The target is the epsilon subunit of F0F1 ATP synthase: MKIKIVTPYKIVEFNNAKLIVFKTVEGEMGVLDKRAPIITKLAISDVRIQTEEGEEKLKVIDGFLHCDGNSNVVILTEEVGKPEEFDPHKFRKEE

The starting binder is a nanobody, numbered sequentially along its chain: QVQLQESGGGLVMTGGSLRLSCAVSGRTFDEYGMAWFRQAPGKEREFVSGMSRSGSATYSADSVKDRFTISRDKTKNTVYLQMNSLKPEDTAVYYCAATLGRSILGLGYESELDYWGQGTQVTVSS

A model of the two together, with the target as the first chain:
Amino acid sequence: MKIKIVTPYKIVEFNNAKLIVFKTVEGEMGVLDKRAPIITKLAISDVRIQTEEGEEKLKVIDGFLHCDGNSNVVILTEEVGKPEEFDPHKFRKEE
Amino acid sequence: QVQLQESGGGLVMTGGSLRLSCAVSGRTFDEYGMAWFRQAPGKEREFVSGMSRSGSATYSADSVKDRFTISRDKTKNTVYLQMNSLKPEDTAVYYCAATLGRSILGLGYESELDYWGQGTQVTVSS
Repeated sequence: MKIKIVTPYKIVEFNNAKLIVFKTVEGEMGVLDKRAPIITKLAISDVRIQTEEGEEKLKVIDGFLHCDGNSNVVILTEEVGKPEEFDPHKFRKEE
Repeated sequence: QVQLQESGGGLVMTGGSLRLSCAVSGRTFDEYGMAWFRQAPGKEREFVSGMSRSGSATYSADSVKDRFTISRDKTKNTVYLQMNSLKPEDTAVYYCAATLGRSILGLGYESELDYWGQGTQVTVSS
């Protein structure tokens, strides 16, 4: 499974991911390789990606996840970062 | 313990291409995440692109996306930066760096990179 995370400022790619776990407005969800096509809106959350190197944790702020059903996943988000760099209780979204 | 040597820099016309190489000394090449940084005259050094130790993940600055590609060759213990569609603003000294850290985003922070090469000059003329 290939995963591409695109923001206005950076691109992160995984070329052999086994699983991605993320949070939608309706709850936590996982995508395995060979899943049927899906488009979903992301909540602010930690995204977990399992690869042969282990689990990578990334935080995303809003956006969309598109899985095309051909083992390609694209995330369009305003920002991606290390989980310790984001405070999920930041007040900018509460205004 | 680990030494990095960049090569492949030079003068190129706008729109041209160069491939930078970073030779990594040591038997533990597979244990390092690798990154390219650059420093233009009068500016701070900035992140360009990085790759996880297996090559399964890459991270690139937006300014070079779709133009620069990072890759690695384990048989030659070498990391490459293929630079296409070069612009005058790409003119800089390019540095290779390595870390034992496992975070793909960590490659973008100079403080997380343990080993640095001496740099190679890239000059893009109009």

All structures and effects described here come from computational predictions of the binding interface, not from measurements.

The mutation G55R, in CDR2, is calculated to disfavor complex formation relative to the starting design, which remains the template, the best design so far. The binder's G55 forms a hydrogen bond to target N15 through its backbone. Arginine keeps this bond but adds no contact of its own, and the neighboring S56 loses its hydrogen bond to target E53. The larger residue may disturb a loop that relies on the flexibility of glycine.

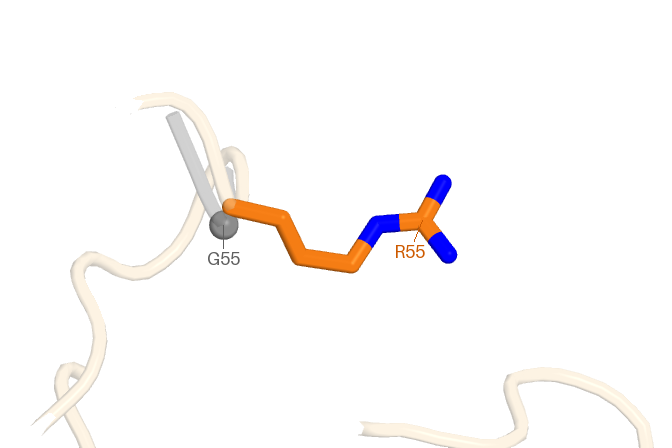
Close-up of G55R, with the old side chain in gray and the new one in orange; target residues, blue in these views, are too distant to be drawn here. In every panel, a dashed line is a polar contact in that particular model; a bond that most other predictions lack is treated as absent in the text.

The S56W variant is predicted to underperform the template in binding. The binder's serine pairs backbone to backbone with target N15 and makes a hydrogen bond to target E53. Tryptophan preserves the pairing and lies against target N15 and N16, while binder I104 gains contact with target F14. However, the bond to E53 disappears, as does the one from binder G55 to N15. On this polar patch, added bulk appears to be poor compensation for lost hydrogen bonds.

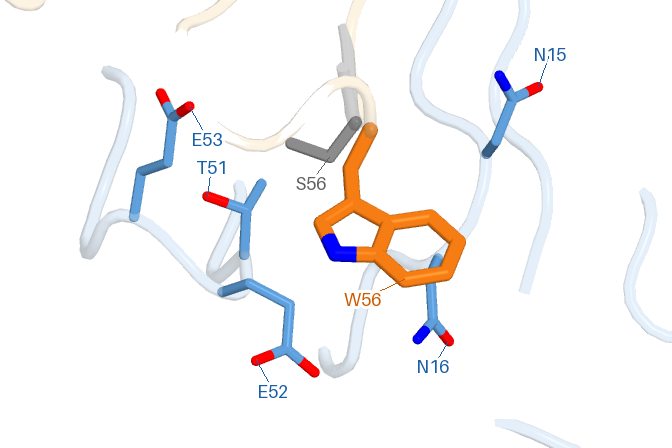
Close-up of S56W with target N15, N16, T51, E52 and E53.

Following S52N/S56E/S103Q, the target is expected to be bound better than by the template. In CDR2, N52 retains the hydrogen bond that serine made to target E53. The binder's new E56 keeps the backbone pairing with target N15 and exchanges its bond to E53 for one to the backbone of target E52, resting against that residue despite their like charges. The unchanged binder R53 gains a salt bridge to target E53. In CDR3, S103 only grazed target E56 and K82, whereas the longer Q103 lies against K82 and forms a hydrogen bond to target E84. The richer polar network plausibly accounts for the gain, though no single mutation can be credited. This variant becomes the template.

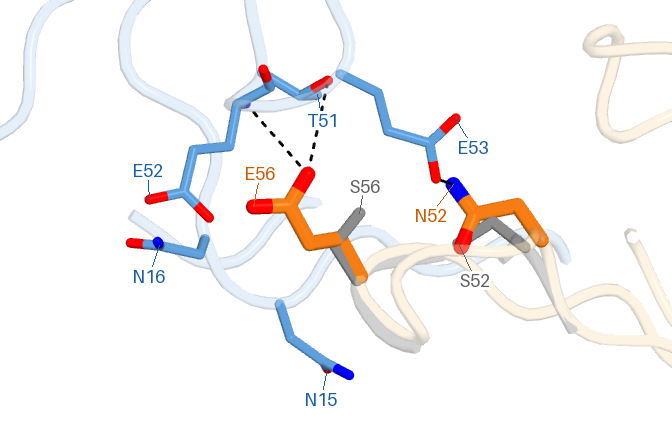
Close-up of S52N and S56E with target N15, N16, T51, E52 and E53.

After Y59L, the binder is predicted to hold the target more tightly than the template does. This CDR2 position lies between binder T58 and S60, whose backbones pair with a target strand at E13 and I11. Tyrosine touches target K10 and V12, leucine touches only K10, and binder Y109 loses a hydrogen bond to target E85. The contacts therefore do not explain the gain, although a smaller nonpolar side chain may fit more easily beside the paired strands. Y59L is carried forward.

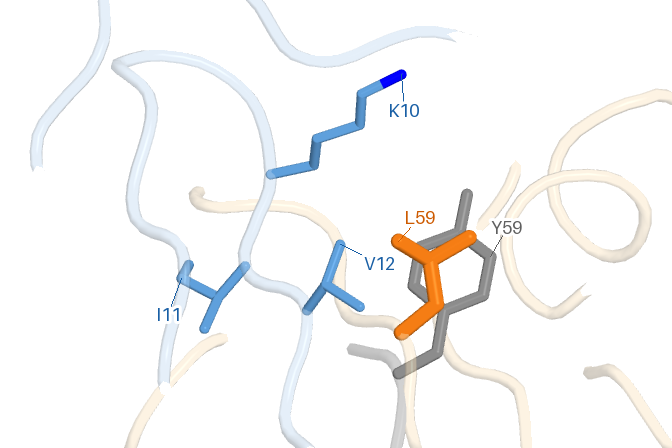
Close-up of Y59L with target K10, I11 and V12.

For A57P/L105V/E112L, the calculations indicate that complex formation is strongly disfavored, and they yield no reliable binding arrangement. In the template, A57 of CDR2 rests on target F14, L105 of CDR3 nestles against target L58, V80, G81 and K82, and binder E112 forms a salt bridge with K82. Proline restricts the backbone, valine has less reach than leucine, and leucine cannot replace a charge. Any of these changes could be responsible, and the template is retained.

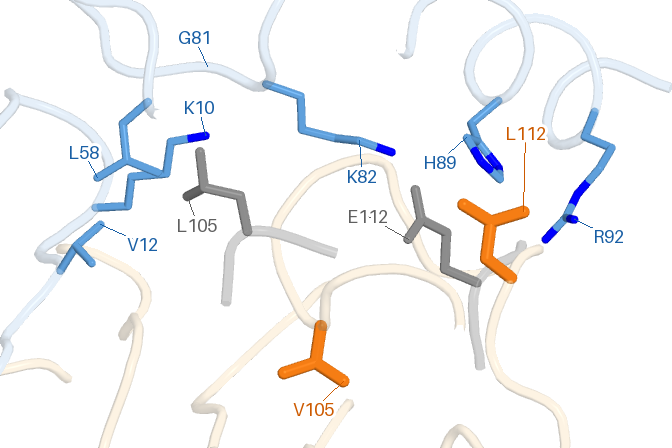
Close-up of L105V and E112L, laid onto the template's pose, with target K10, V12, L58, G81 and K82.

The predicted binding of the Q103N variant parallels that of the template. In the template's current model, Q103 of CDR3 only brushes target E56 and K82. Asparagine, shorter by a methylene group, settles against K82 with no evident benefit. Either amide seems acceptable at this peripheral position, and glutamine stays.

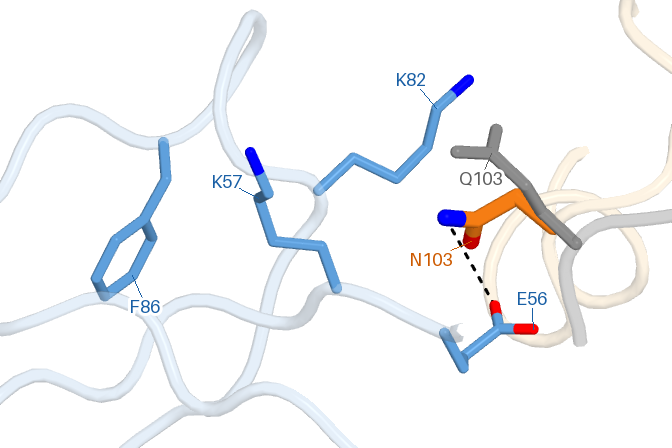
Close-up of Q103N with target E56, K57, K82 and F86.

With N52Y, the target is expected to be bound far worse than by the template. The binder's N52 now makes only glancing contact with target E53, yet the tyrosine variant has no dependable docked structure. Serine and asparagine are both accommodated here, which suggests that an aromatic ring crowds CDR2 or alters its shape. The mutation is dropped.

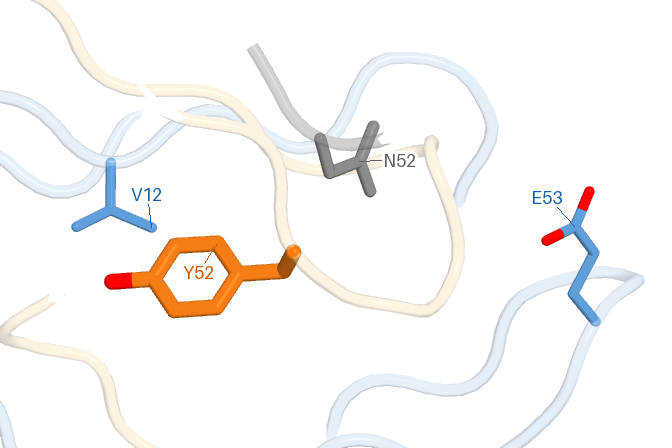
Close-up of N52Y with target V12 and E53.

After E110K, the modelled binder holds the target far more loosely than the template does. E110, in CDR3, has no persistent contact with the target, and the lysine variant cannot be placed with any certainty, so direct contacts offer no explanation. Target R92 and K93 lie in the vicinity, and reversing the charge may introduce repulsion. Glutamate is kept.

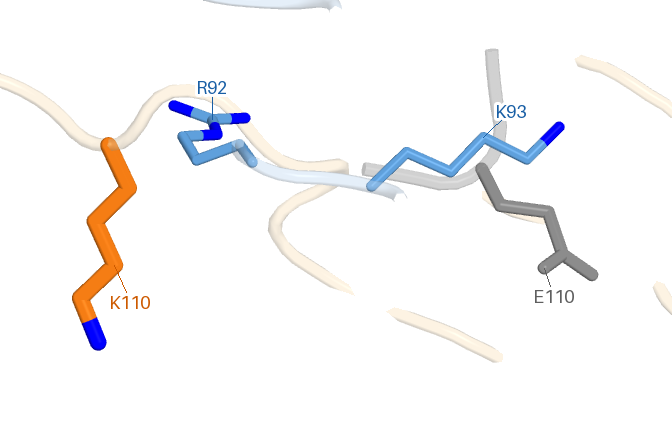
Close-up of E110K, laid onto the template's pose, with target R92 and K93.

The combination S54F/I104K/L105I is calculated to disfavor complex formation strongly, leaving no well-defined complex. In the template, binder S54 bonds to target E53 through both its backbone and its hydroxyl group. Binder I104 lies against target V12 and E56 and makes a backbone hydrogen bond to the latter, while L105 occupies the patch around target L58. The variant removes the hydroxyl, brings a charge to a partly nonpolar site and moves the branch point of residue 105. These effects cannot be separated, and none of the mutations is kept.

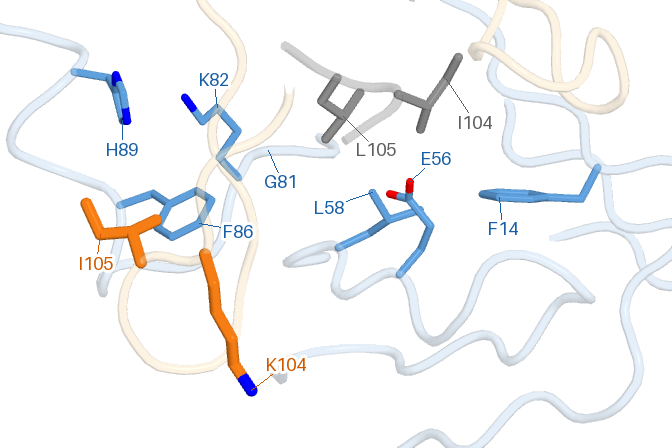
Close-up of I104K and L105I, laid onto the template's pose, with target F14, E56, L58, G81 and K82.

The L59A/I104L/E110V variant is predicted to underperform the template by a wide margin, and its position on the target is unresolved. Alanine shortens the binder side chain that meets target K10, leucine reshapes the one that meets target V12 and E56, and valine removes a CDR3 charge that has no fixed partner. Poorer packing or weaker electrostatic attraction could each contribute. The template is unchanged.

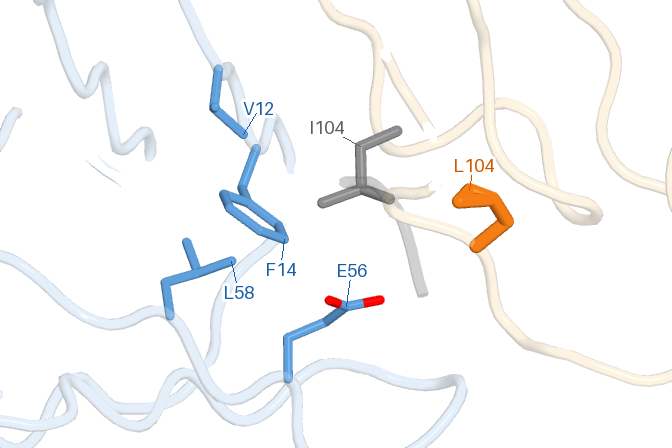
Close-up of I104L, laid onto the template's pose, with target V12, F14, E56 and L58.

Following Y109L, the target is expected to be bound much worse than by the template. Y109 of CDR3 has no lasting target contact in the template, and no trustworthy complex emerges with leucine, so the loss cannot be traced to a particular interaction. The nearby target surface includes K82, K90, R92 and K93, and a purely aliphatic side chain may suit this basic environment poorly. Leucine is not adopted.

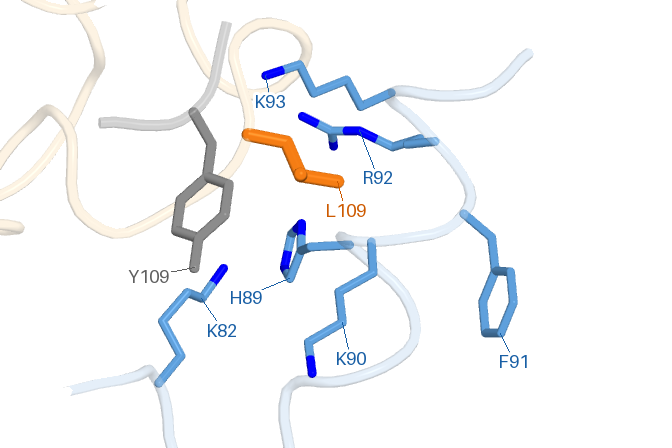
Close-up of Y109L, laid onto the template's pose, with target K82, H89, K90, F91, R92 and K93.

After S111A, the binder is predicted to grip the target far more loosely than the template does. The mutation removes only a hydroxyl group from a CDR3 residue with no stable target contact, yet the variant finds no convincing binding mode. The interface contacts do not account for this. The hydroxyl may help to organize the loop beside binder E112, and serine is retained.

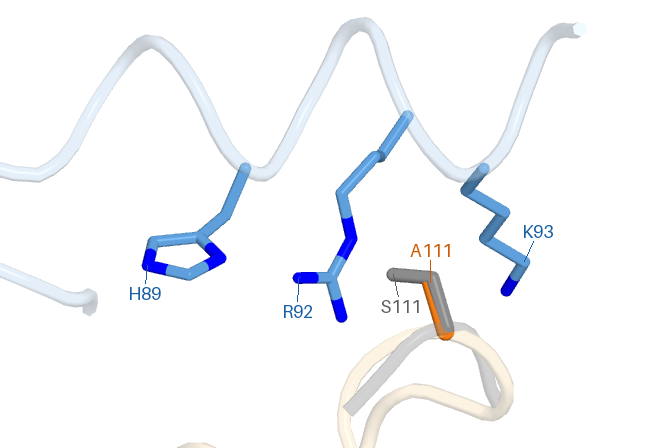
Close-up of S111A, laid onto the template's pose, with target H89, R92 and K93.

The mutation S54T is calculated to be roughly neutral toward complex formation. In CDR2, serine both touches target E53 and forms hydrogen bonds to it, whereas threonine keeps only the close contact. Those bonds thus appear dispensable when a similarly small residue takes the position. With no gain from the change, the template keeps S54.

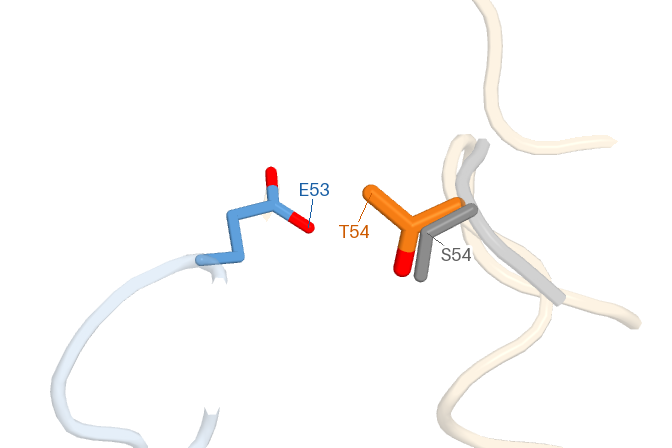
Close-up of S54T with target E53.

In predicted binding, the L59D variant falls far short of the template, and no credible complex is obtained. Aspartate might seem a natural partner for target K10, but the binder's leucine meets that residue through packing, and much of a lysine side chain is hydrocarbon. With target I11 and V12 also close, a short carboxylate probably sheds water at a cost it cannot recover. Leucine stays.

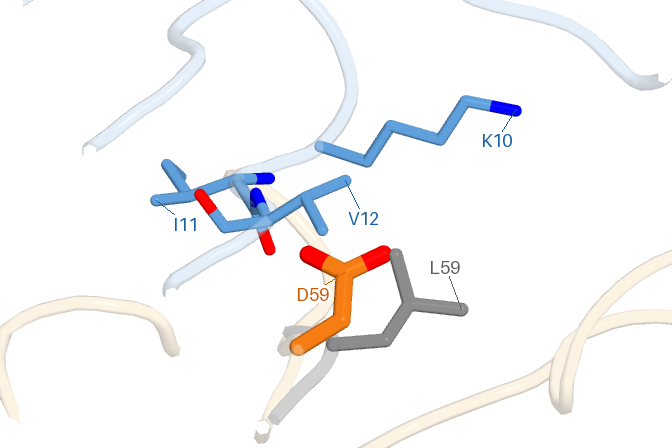
Close-up of L59D, laid onto the template's pose, with target K10, I11 and V12.

Following Y109D, the target is expected to be bound better than by the template. Where tyrosine had no steady partner, aspartate forms a salt bridge with target K82, which also pairs with binder E112. An acidic side chain complements this basic part of the target in a way that neither tyrosine nor leucine can, and the new bridge is the likely source of the gain. This variant becomes the template.

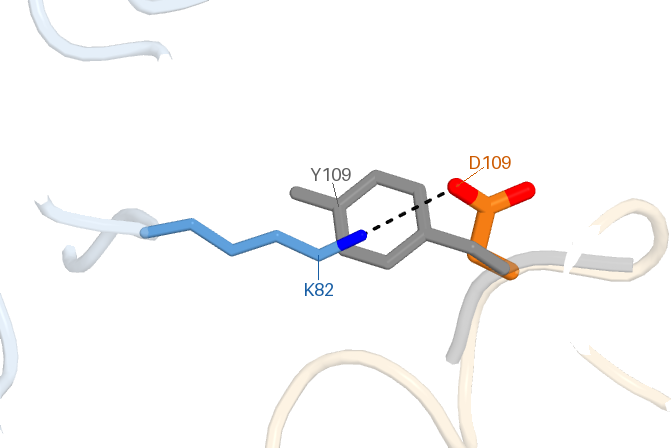
Close-up of Y109D with target K82.

After D109G, the binder is predicted to hold the target much more loosely than the template does, with no settled orientation. Glycine removes the carboxylate that paired with target K82 and may also make CDR3 more flexible. The result supports the inference that aspartate contributes an interaction of its own beyond removing the bulk of tyrosine. D109 is retained.

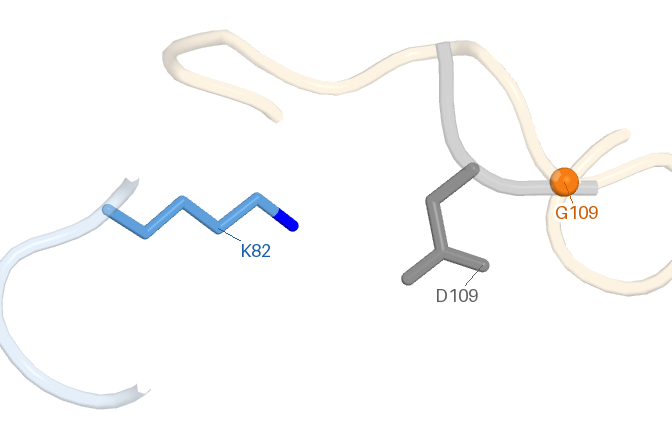
Close-up of D109G with target K82.

For G55S/L105F/D109E, the calculations indicate that complex formation is strongly disfavored. The binder's S55 keeps the backbone hydrogen bond to target N15, and F105 adds target V12 to the leucine's contacts with L58, V80, G81 and K82. However, E109 fails to maintain the salt bridge to K82 despite having the same charge as aspartate. The backbone hydrogen bonds from binder S54 to target E53 and from binder I104 to target E56 are also lost. The larger side chains may shift both loops out of register, although their individual roles are unknown. The template stands.

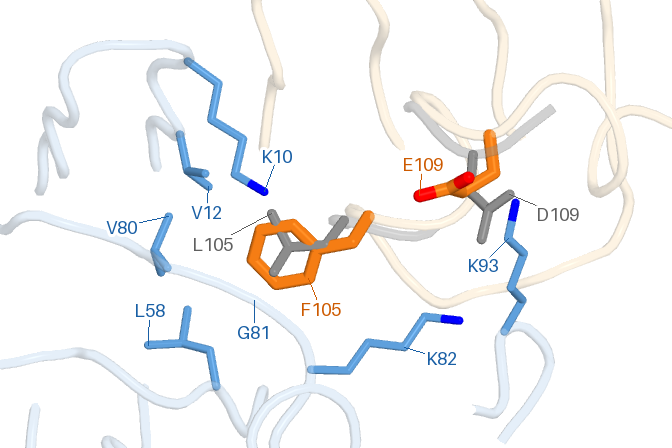
Close-up of L105F and D109E with target K10, V12, L58, V80, G81 and K82.

The S54H/G55H/L105Q variant is predicted to underperform the template greatly, and it cannot be docked reliably. The histidines replace small CDR2 residues that bond to target E53 and N15, while glutamine brings a polar amide to the largely nonpolar patch around target L58 and V80. Crowding in CDR2 and lost hydrophobic contact in CDR3 are both plausible causes. These mutations are discarded.

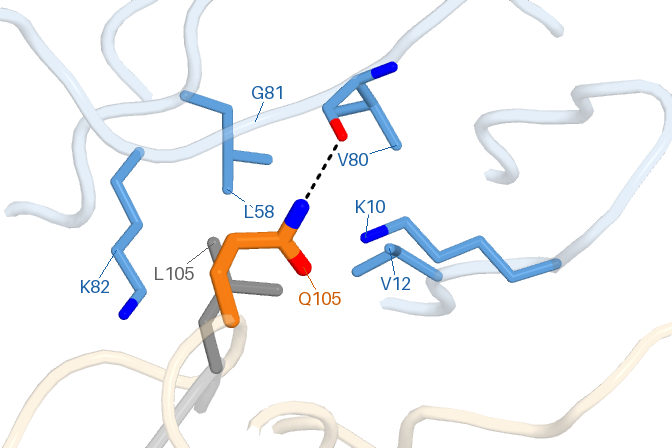
Close-up of L105Q with target K10, V12, L58, V80, G81 and K82.

Following L59Y, which restores the original residue, the target is expected to be bound worse than by the template. Tyrosine again touches target V12 as well as K10, and binder D109 now lies close to the like-charged target E85. That repulsion may contribute, but leucine was also preferred before D109 was introduced, which points to a better fit of leucine itself. L59 is kept.

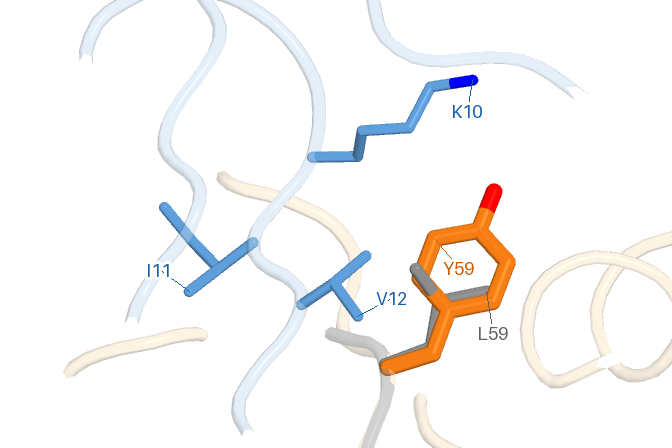
Close-up of L59Y with target K10, I11 and V12.

The best design overall carries S52N/S56E/Y59L/S103Q/Y109D and is predicted to bind far better than the starting nanobody, in a well-defined complex: QVQLQESGGGLVMTGGSLRLSCAVSGRTFDEYGMAWFRQAPGKEREFVSGMNRSGEATLSADSVKDRFTISRDKTKNTVYLQMNSLKPEDTAVYYCAATLGRQILGLGDESELDYWGQGTQVTVSS

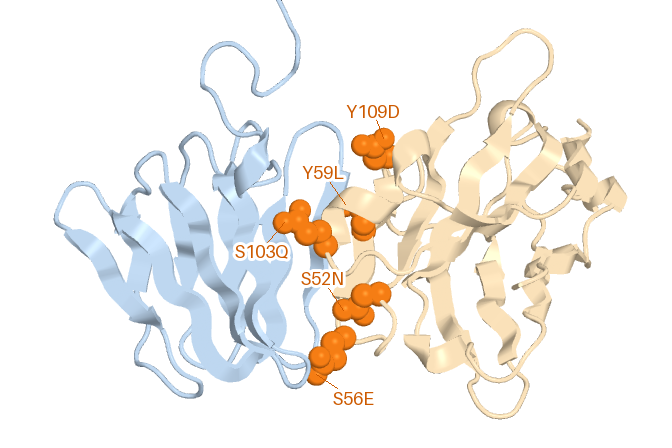
The whole final complex, with the target in pale blue, the binder in pale orange and the side chains that differ from the start as orange spheres.

The predictions favor a binder that runs alongside the target from Y9 to N15, with the backbones of binder D62, S60, T58 and E56 pairing with target Y9, I11, E13 and N15, respectively. Binder A57 covers target F14, and the framework residues D62 and K65 rest on target I11. At binder position 59, against target K10, a medium-sized nonpolar side chain is preferred: leucine does better than tyrosine and far better than aspartate.

Around target T51 to E53, the models favor polar CDR2 residues. Binder R53 supplies a salt bridge to target E53, and binder E56 forms hydrogen bonds to target T51 and the backbone of E52 and E53. Asparagine or serine fits at binder position 52, serine or threonine at 54, and glycine at 55. Aromatic residues at 52 and 56 and arginine at 55 are disfavored.

In CDR3, the predictions favor nonpolar I104 and L105 against target V12, E56, L58 and V80 to K82, although these positions were changed only alongside others. Position 103 accepts either amide. Target K82 calls for acidic partners, supplied by binder D109 and E112, with aspartate the best residue tried at 109. Leucine or glycine at 109, lysine at 110 and alanine at 111 are best avoided, since this stretch of the loop appears sensitive even where it makes no steady contact with the target.